Researcher: The target is a thioredoxin from an unclassified Armatimonadota bacterium: MSNPIIQLTTANFKSEVLDNETPILIDFWAPWCGPCRAMKPILAEVAETVAGKARIAQLNVDDEPEIASIFGISSIPTCYLMKGNRALTSFTGVLPPGEVASRILAKVDTV
The starting design is an antibody Fv, numbered sequentially along each chain: VH: QVQLVQSGGGLVKPGGSLRLSCAASGFDIELSRLSWIRQAPGKGLEWVSDINYILDRTEYADFVKGRLTISRDNVKNSMYLHMNSLRVEDTAVYYCARHFVGSAVWGQGTLVTVSA VL: EIVMTQSPGTLSLSPGETATLSCRASQMVDGIFLAWYQQRRGQAPRLLIYGASLRPTDTPDRFRGSGSGTDFILTISRLEPEDFAVYYCQYYDILLSTFGQGTKLEIK

Modelled complex:
């Protein structure tokens, strides 16, 4: 029922992402990024829409520069839809909640 | 303590094969970008390949494509360089390394000698 | 393809002097992907500078990286005996990694 937004860190990344086969959308963001702040209410709506099929997470690139570097994050906000260690899709910039949900569902429903 | 410990080098004839090993401790290779880098006697550093478990990415330098394969074992926390069709010019010390923002760890190096 | 060219090939100086080592990229690069390594005889390379100018905690403050675009500089002030080694610049991004050919810093 509830699909809370997960706050990812290096400490929980393996268990929440790599060792979990449920798809997860990761929003890479930073506090200094104005457009990134617009993503949080969008992701809350998306989380309700995709509940039971995908999880939603955020990763603060200032706090977790090592993980952000591995993903090659060069602009924010950037989102990756992950299943285990593989990216199903990614996108940069702010998108409407319906568009974000549609992109998630298109990838999780084909598997 | 973070470290990389290498093994598996040696002497081999041209056309032969070897497997180099790189065991990690103090960090999870699943959360790291790992590299193989080589250095021929008296020469500089030369990148060979990278592996990144996240995003399932492997990359190889053009001069080794088709002959060298990088792999990893997450349970043993180790990566490997599978070397085939070796040539005399592949003679070098081979290093494994963890390249990361603000942090780098290098193995001690493993000598591979390819000689008739 | 990006080529990193270091100069000079060999630099002969005395302890206490200042060394200036150059690394030039064949095209514009983002300095966040630029690193410097030190290799002492018989040892594996050691990270000195990352992000063109940032020092890891174990790099003495006499090592200073600078530059942007195509031109990057490593400056080593007040040279100590252990600083006489070979230095490599490295460009690495998500897709590729390449090293300069190295600069040997030797005692005059």
């Amino acid at each position: 029922m509830s699909n809370p937004i997960i706050q990812l860190t290096t400490a929980n990344f393996k268990s929440e992402v790599l060792d979990n086969e449920t798809p997860i959308l990761i929003d890479f963001w930073a506090p200094w990024c104005g457009p990134c702040r617009a993503m949080k209410p969008i992701l809350a709506e998306v989380a309700e829409t995709v509940a039971g099929k995908a999880r939603i997470a955020q990763l603060n690139v200032d706090d977790e520069p090592e993980i952000a570097s591995i993903f090659g994050i060069s602009s924010i906000p950037t989102c990756y839809l992950m299943k285990g260690n593989r990216a199903l899709t990614s996108f940069t910039g702010v998108l409407p909640p319906g568009e974000v949900a549609s992109r998630i569902l298109a990838k999780v429903d084909t598997v | 303590q973070v470290q990389l410990v290498q093994s598996g080098g040696g002497l081999v004839k041209p056309g032969g094969s070897l497997r180099l090993s790189c065991a990690a401790s103090g960090f999870d290779i699943e959360l790291s970008r790992l590299s193989w880098i080589r250095q021929a006697p008296g020469k500089g550093l030369e990148w060979v390949s990278d592996i990144n478990y996240i995003l399932d990415r492997t990359e190889y330098a053009d001069f080794v494509k088709g002959r060298l394969t990088i792999s990893r074992d997450n349970v043993k926390n180790s990566m490997y360089l599978h070397m085939n069709s070796l040539r005399v010019e592949d003679t070098a010390v081979y290093y494994c390394a963890r390249h990361f923002v603000g942090s780098a760890v290098w193995g001690q190096g493993t000598l591979v000698t390819v000689s008739a | 393809e990006i080529v990193m060219t270091q100069s000079p090939g060999t630099l002969s100086l005395s302890p206490g002097e200042t060394a200036t080592l150059s690394c030039r990229a064949s095209q514009m690069v983002d300095g966040i992907f630029l690193a410097w390594y030190q290799q002492r005889r018989g040892q594996a390379p050691r990270l000195l500078i990352y992000g063109a100018s940032l020092r890891p905690t174990d790099t003495p403050d006499r090592f200073r990286g600078s530059g942007s675009g195509t031109d990057f500089i490593l400056t080593i002030s007040r040279l100590e005996p252990e600083d006489f080694a070979v230095y490599y610049c490295q460009y690495y991004d998500i897709l590729l990694s390449t090293f300069g050919q190295g600069t040997k810093l030797e005692i005059k």
Where does it sit?

Modeller: Every structure and binding effect here is computed, and none is measured. CDR-H2 residues VH Y53, I54 and L55 cover a hydrophobic patch formed by the target's F13, L18, I70, F71, Y80 and M82, beside its loop residue N85. VH E30 forms a salt bridge with target K14, and VH F100 rests on the helix carrying target E66 and I70.

Researcher: What does VL I94→L do, in CDR-L3?

Modeller: It is a large predicted loss. The isoleucine only grazes target I70, F71 and G72, yet with leucine the model cannot place the antibody reliably. Side-chain shape may matter, though such light contacts do not explain the result.

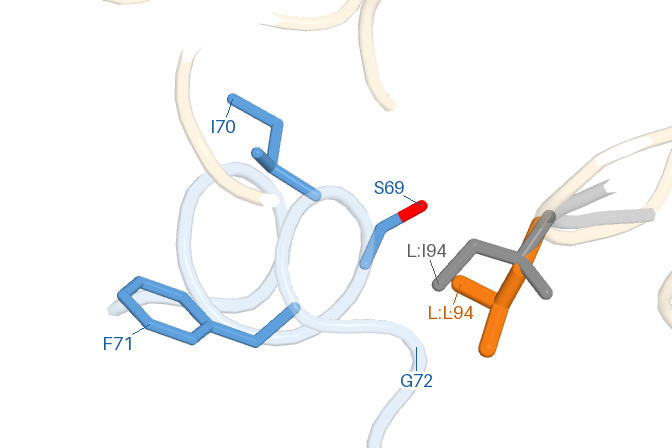
VL I94→L overlaid on the earlier pose near target I70, F71 and G72, with the old side chain gray, the new one orange and the target blue. Each close-up shows one of several predicted models, with close polar atoms joined by dashes; only those that persist from model to model count as bonds in the text.

Researcher: And VL I94→L together with VH F100→Y, in CDR-H3?

Modeller: This mutant is far less likely to bind, by the model, and its placement is again uncertain. The leucine does that alone, so we learn little about the tyrosine.

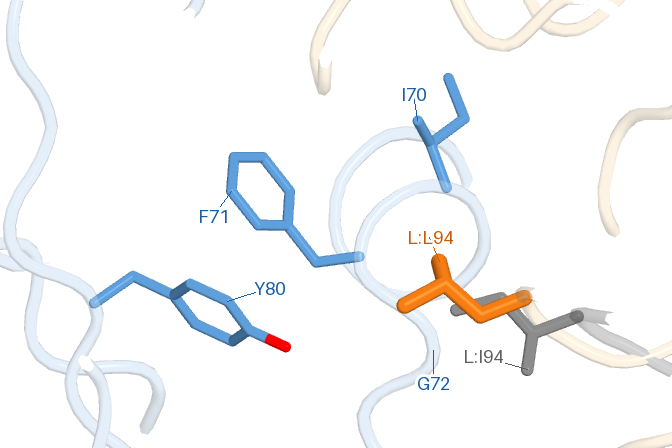
VL I94→L with target I70, F71, G72 and Y80.

Researcher: What about VH D56→N in CDR-H2, with VH F100→Y, V101→T and G102→F in CDR-H3?

Modeller: The modelled interaction gets much stronger, making this the best design so far. VH Y100 keeps target E66 and I70 and adds S69. VH T101 makes a backbone hydrogen bond to that serine, which valine only brushed. VH F102 lies against target P65 and E66, where glycine had no lasting contact. VH N56 turns a faint contact with target N85 into a backbone-to-backbone hydrogen bond. Fuller coverage of the helix plausibly helps, but no single mutation can take the credit.

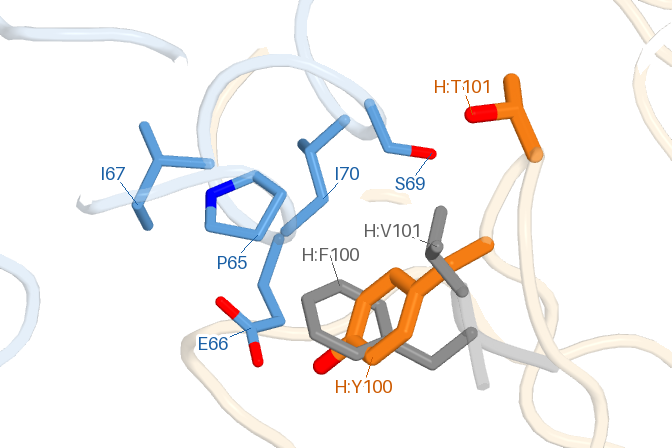
VH F100→Y and V101→T with target P65, E66, S69 and I70.

Researcher: How does VL I32→D fare, in CDR-L1?

Modeller: It is predicted to be damaging. Isoleucine sits against target S74, which the shorter, charged aspartate hardly reaches. VH Y53 also loses its contact with target L18 and its hydrogen bond to N85. This spot seems to prefer nonpolar bulk.

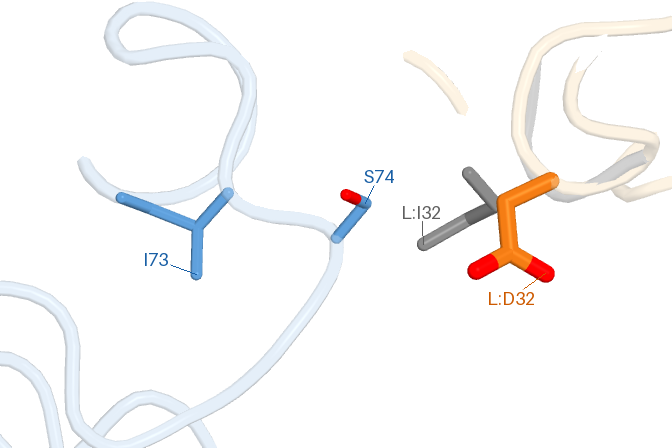
VL I32→D with target I73 and S74.

Researcher: And VL I32→F with VH I54→V?

Modeller: The pair is a predicted gain and becomes the best design so far. VL F32 spans target I73 as well as S74. The smaller VH V54 keeps target F13, I70 and F71 but lets go of L18, and VH E30 no longer nestles against target K14. The ring's wider coverage may outweigh those losses, though neither mutation appears alone.

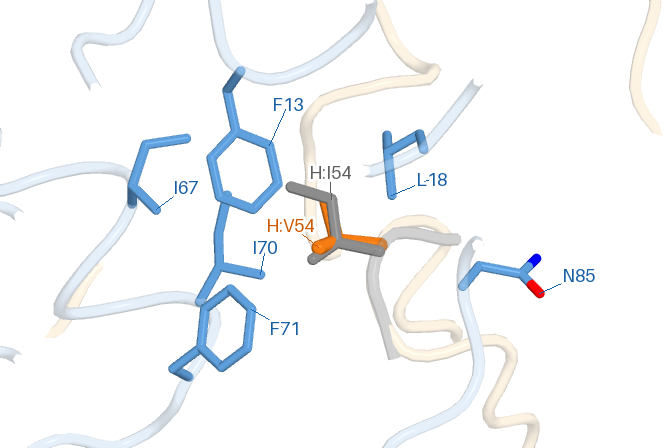
VH I54→V with target F13, L18, I70 and F71.

Researcher: What happens with VH N56→Q?

Modeller: The modelled interaction gets much weaker, with no dependable pose. Asparagine lies against target N85. Glutamine has the same amide on a longer arm, which may not fit there.

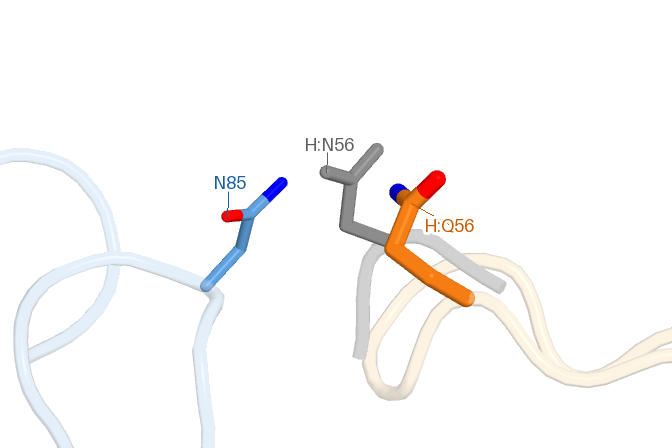
VH N56→Q with target N85.

Researcher: What about VH S32→A, in CDR-H1, with VH Y100→K?

Modeller: Together they are predicted to be very damaging. VH 32 stays at the fringe of the interface. VH K100 keeps target E66 but loses S69 and I70. Opposite charge apparently cannot replace a ring's broad surface, although the alanine may share the blame.

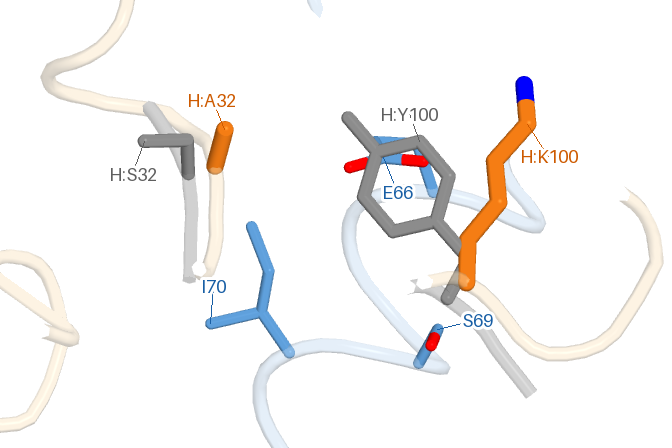
VH Y100→K and S32→A with target E66, S69 and I70.

Researcher: And VH S32→D, V54→W and L55→I with VL F32→W?

Modeller: That is a large predicted loss, and no reliable complex emerges. VH V54 and L55 both touch target F71, where a bulky tryptophan or differently branched isoleucine could crowd the patch. The added charge near target I70 and the larger ring near I73 are suspects too.

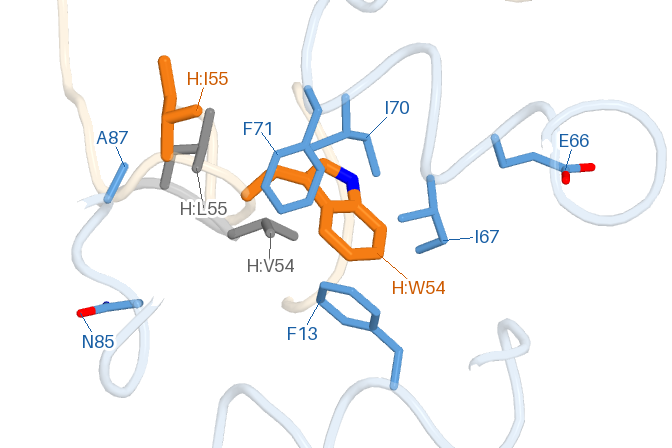
VH V54→W and L55→I overlaid on the earlier pose, with target F13, I70, F71 and N85.

Researcher: What does VH N52→Q do, in CDR-H2?

Modeller: It is predicted to be advantageous and is now the best design so far. Glutamine keeps the hydrogen bond to target I70's backbone and also leans on that residue, probably thanks to its extra methylene. Elsewhere, VH E30 gains contact with target L18, VH Y53 with N85 and VH L55 with Y80, while VH N56 loosens against N85.

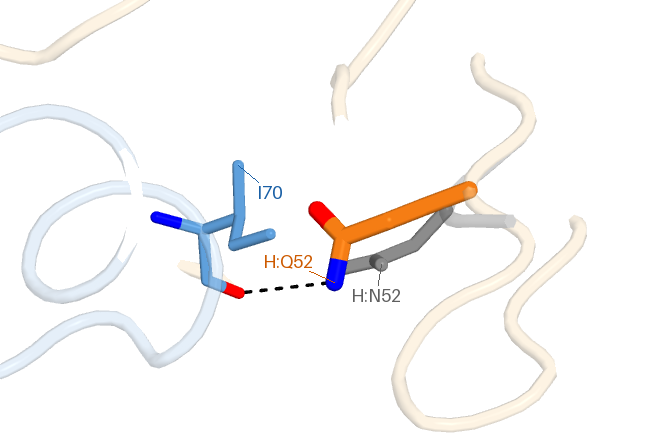
VH N52→Q with target I70.

Researcher: How about VH S32→G with VH T101→I?

Modeller: By the model, this mutant is much less likely to bind, and its position is unresolved. VH T101 hydrogen-bonds to target S69 through both backbone and side chain, and isoleucine lacks the hydroxyl. Glycine might also loosen CDR-H1, so the cause is uncertain.

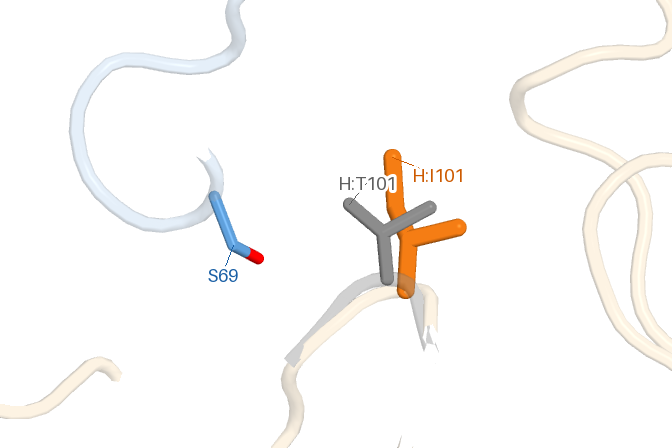
VH T101→I overlaid on the earlier pose, with target S69.

Researcher: And VH L55→R?

Modeller: A large predicted loss follows, with no trustworthy pose. Leucine nestles among target F71, Y80 and M82 while its backbone bonds to N85. A long, charged arginine is probably ill suited to that hydrophobic spot.

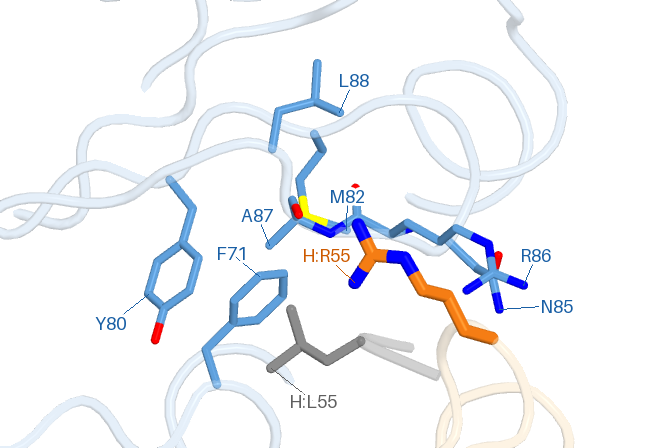
VH L55→R overlaid on the earlier pose, with target F71, Y80, M82 and N85.

Researcher: What about VH Q52→M, V54→I and F102→G with VL P56→T, in CDR-L2?

Modeller: The modelled interaction weakens greatly. VH M52 still touches target I70 but loses the hydrogen bond, and VH G102 abandons target P65 and E66. VH I54 has the same partners as valine, which by now reaches target L18 too, and VL 56 stays clear of the target. VH E30, VH Y100 and VL D30 also lose contacts. Removing the amide and the ring is the likeliest explanation.

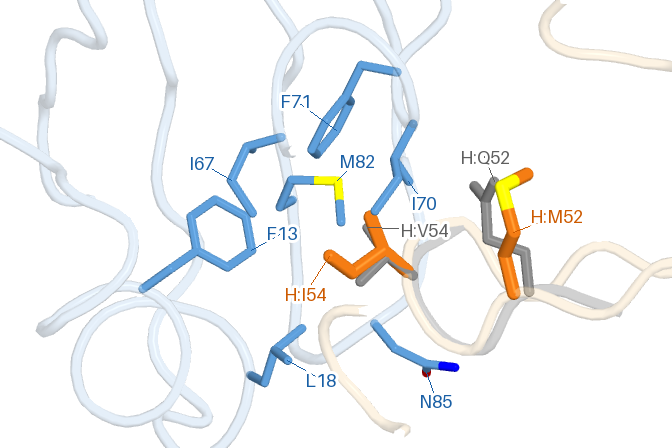
VH V54→I and Q52→M with target F13, L18, I70 and F71.

Researcher: And VH R33→F, in CDR-H1, with VL D30→R, F33→L and I94→S?

Modeller: The set is predicted to be severely damaging, and the model finds no settled arrangement. It replaces VL D30, which hydrogen-bonds to target S74, VL F33, which covers G72 and S74, and VL I94, now snug against F71 and G72. VH R33 only skims target I70. Disrupting so much around one target loop could explain it, but the effects cannot be separated.

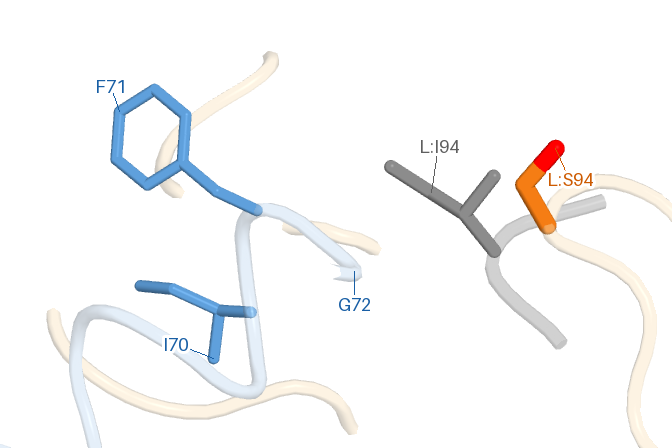
VL I94→S overlaid on the earlier pose, with target I70, F71 and G72.

Researcher: What does VH V54→M do?

Modeller: It brings a large predicted loss and an uncertain pose. Valine fits among target F13, L18, I70 and F71. Methionine is hydrophobic too, but longer and unbranched, so this site appears to select for compact shape.

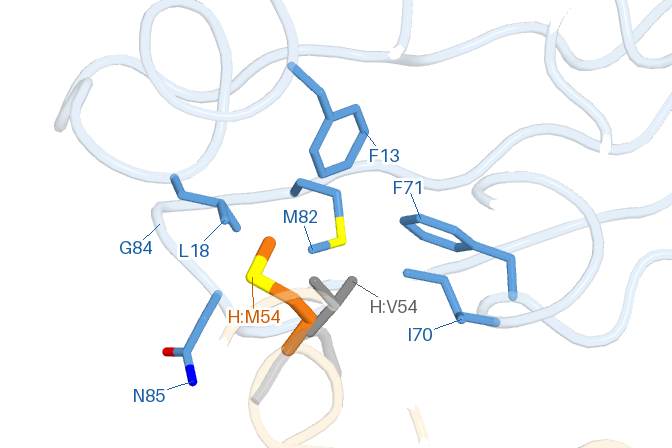
VH V54→M overlaid on the earlier pose, with target F13, L18, I70 and F71.

Researcher: What about VH N56→Q now that VH Q52 is present?

Modeller: Again the mutant is far less likely to bind, by the model, and cannot be placed reliably. Asparagine here touches target R86 and shares a backbone hydrogen bond with N85. Glutamine could make that bond in principle, so its length is the likelier problem.

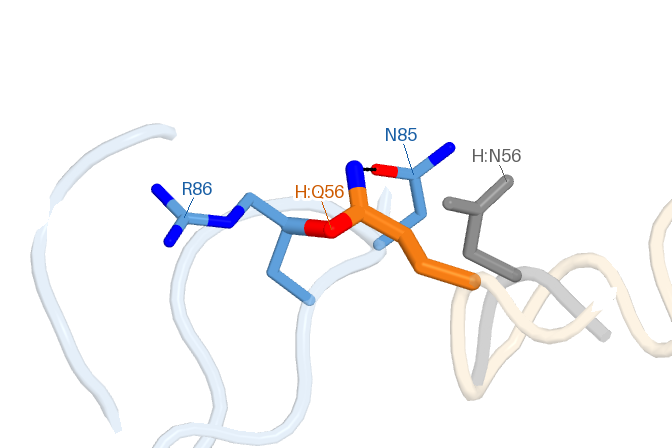
VH N56→Q with target N85 and R86.

Researcher: And VH R33→P?

Modeller: The modelled interaction becomes much weaker. Arginine's light touch on target I70 disappears and the antibody shifts. VH E30 loses its salt bridge with target K14 and its contact with L18, and VL I94 leaves target F71. Proline may distort CDR-H1 and so displace residues that matter more directly.

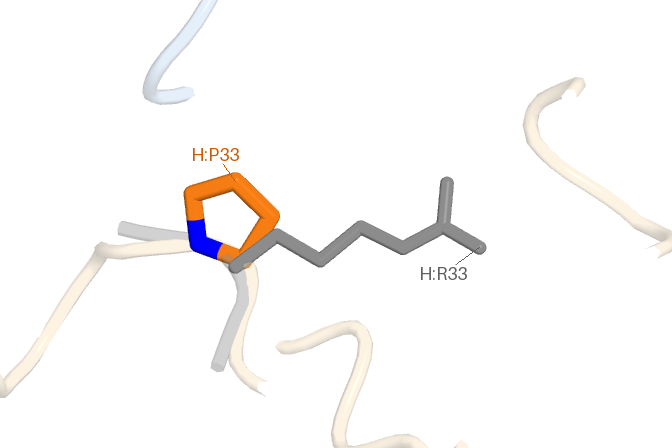
VH R33→P, with the old binder overlaid on the new pose and no target residue near enough to draw.

Researcher: Which design comes out best overall?

Modeller: The one combining VH N52→Q, I54→V, D56→N, F100→Y, V101→T and G102→F with VL I32→F. It is a large predicted gain over the start, with a confidently modelled interface: VH: QVQLVQSGGGLVKPGGSLRLSCAASGFDIELSRLSWIRQAPGKGLEWVSDIQYVLNRTEYADFVKGRLTISRDNVKNSMYLHMNSLRVEDTAVYYCARHYTFSAVWGQGTLVTVSA VL: EIVMTQSPGTLSLSPGETATLSCRASQMVDGFFLAWYQQRRGQAPRLLIYGASLRPTDTPDRFRGSGSGTDFILTISRLEPEDFAVYYCQYYDILLSTFGQGTKLEIK

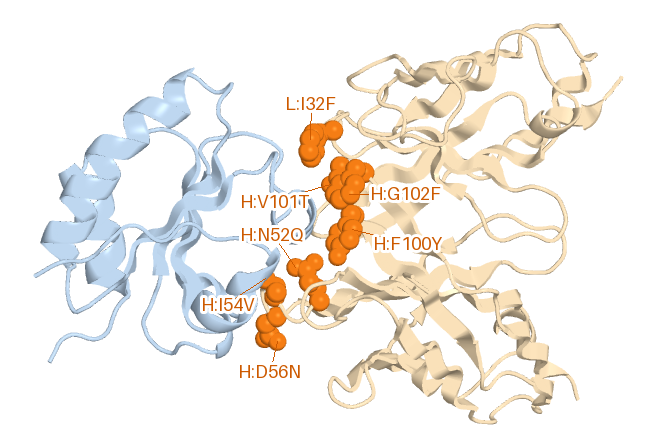
The final complex, with the target pale blue, the binder pale orange and side chains that differ from the start as orange spheres.

Researcher: What does this target want from a binder?

Modeller: The predictions favor compact, branched hydrophobic side chains at VH 54 and 55 against the target's F13, L18, I70 and F71 patch. Around them, they favor glutamine at VH 52 for target I70's backbone, asparagine at VH 56 and tyrosine at VH 53 beside target N85, and glutamate at VH 30 for target K14. The target helix from P65 to I70 suits rings at VH 100 and 102 with threonine between them. Its G72 to S74 loop suits phenylalanines at VL 32 and 33, aspartate at VL 30 and isoleucine at VL 94. Some of these preferences rest only on contacts or grouped mutations.

The predictions argue against charge at VH 55 or VL 32, extra length at VH 54 or 56, proline at VH 33 and leucine at VL 94.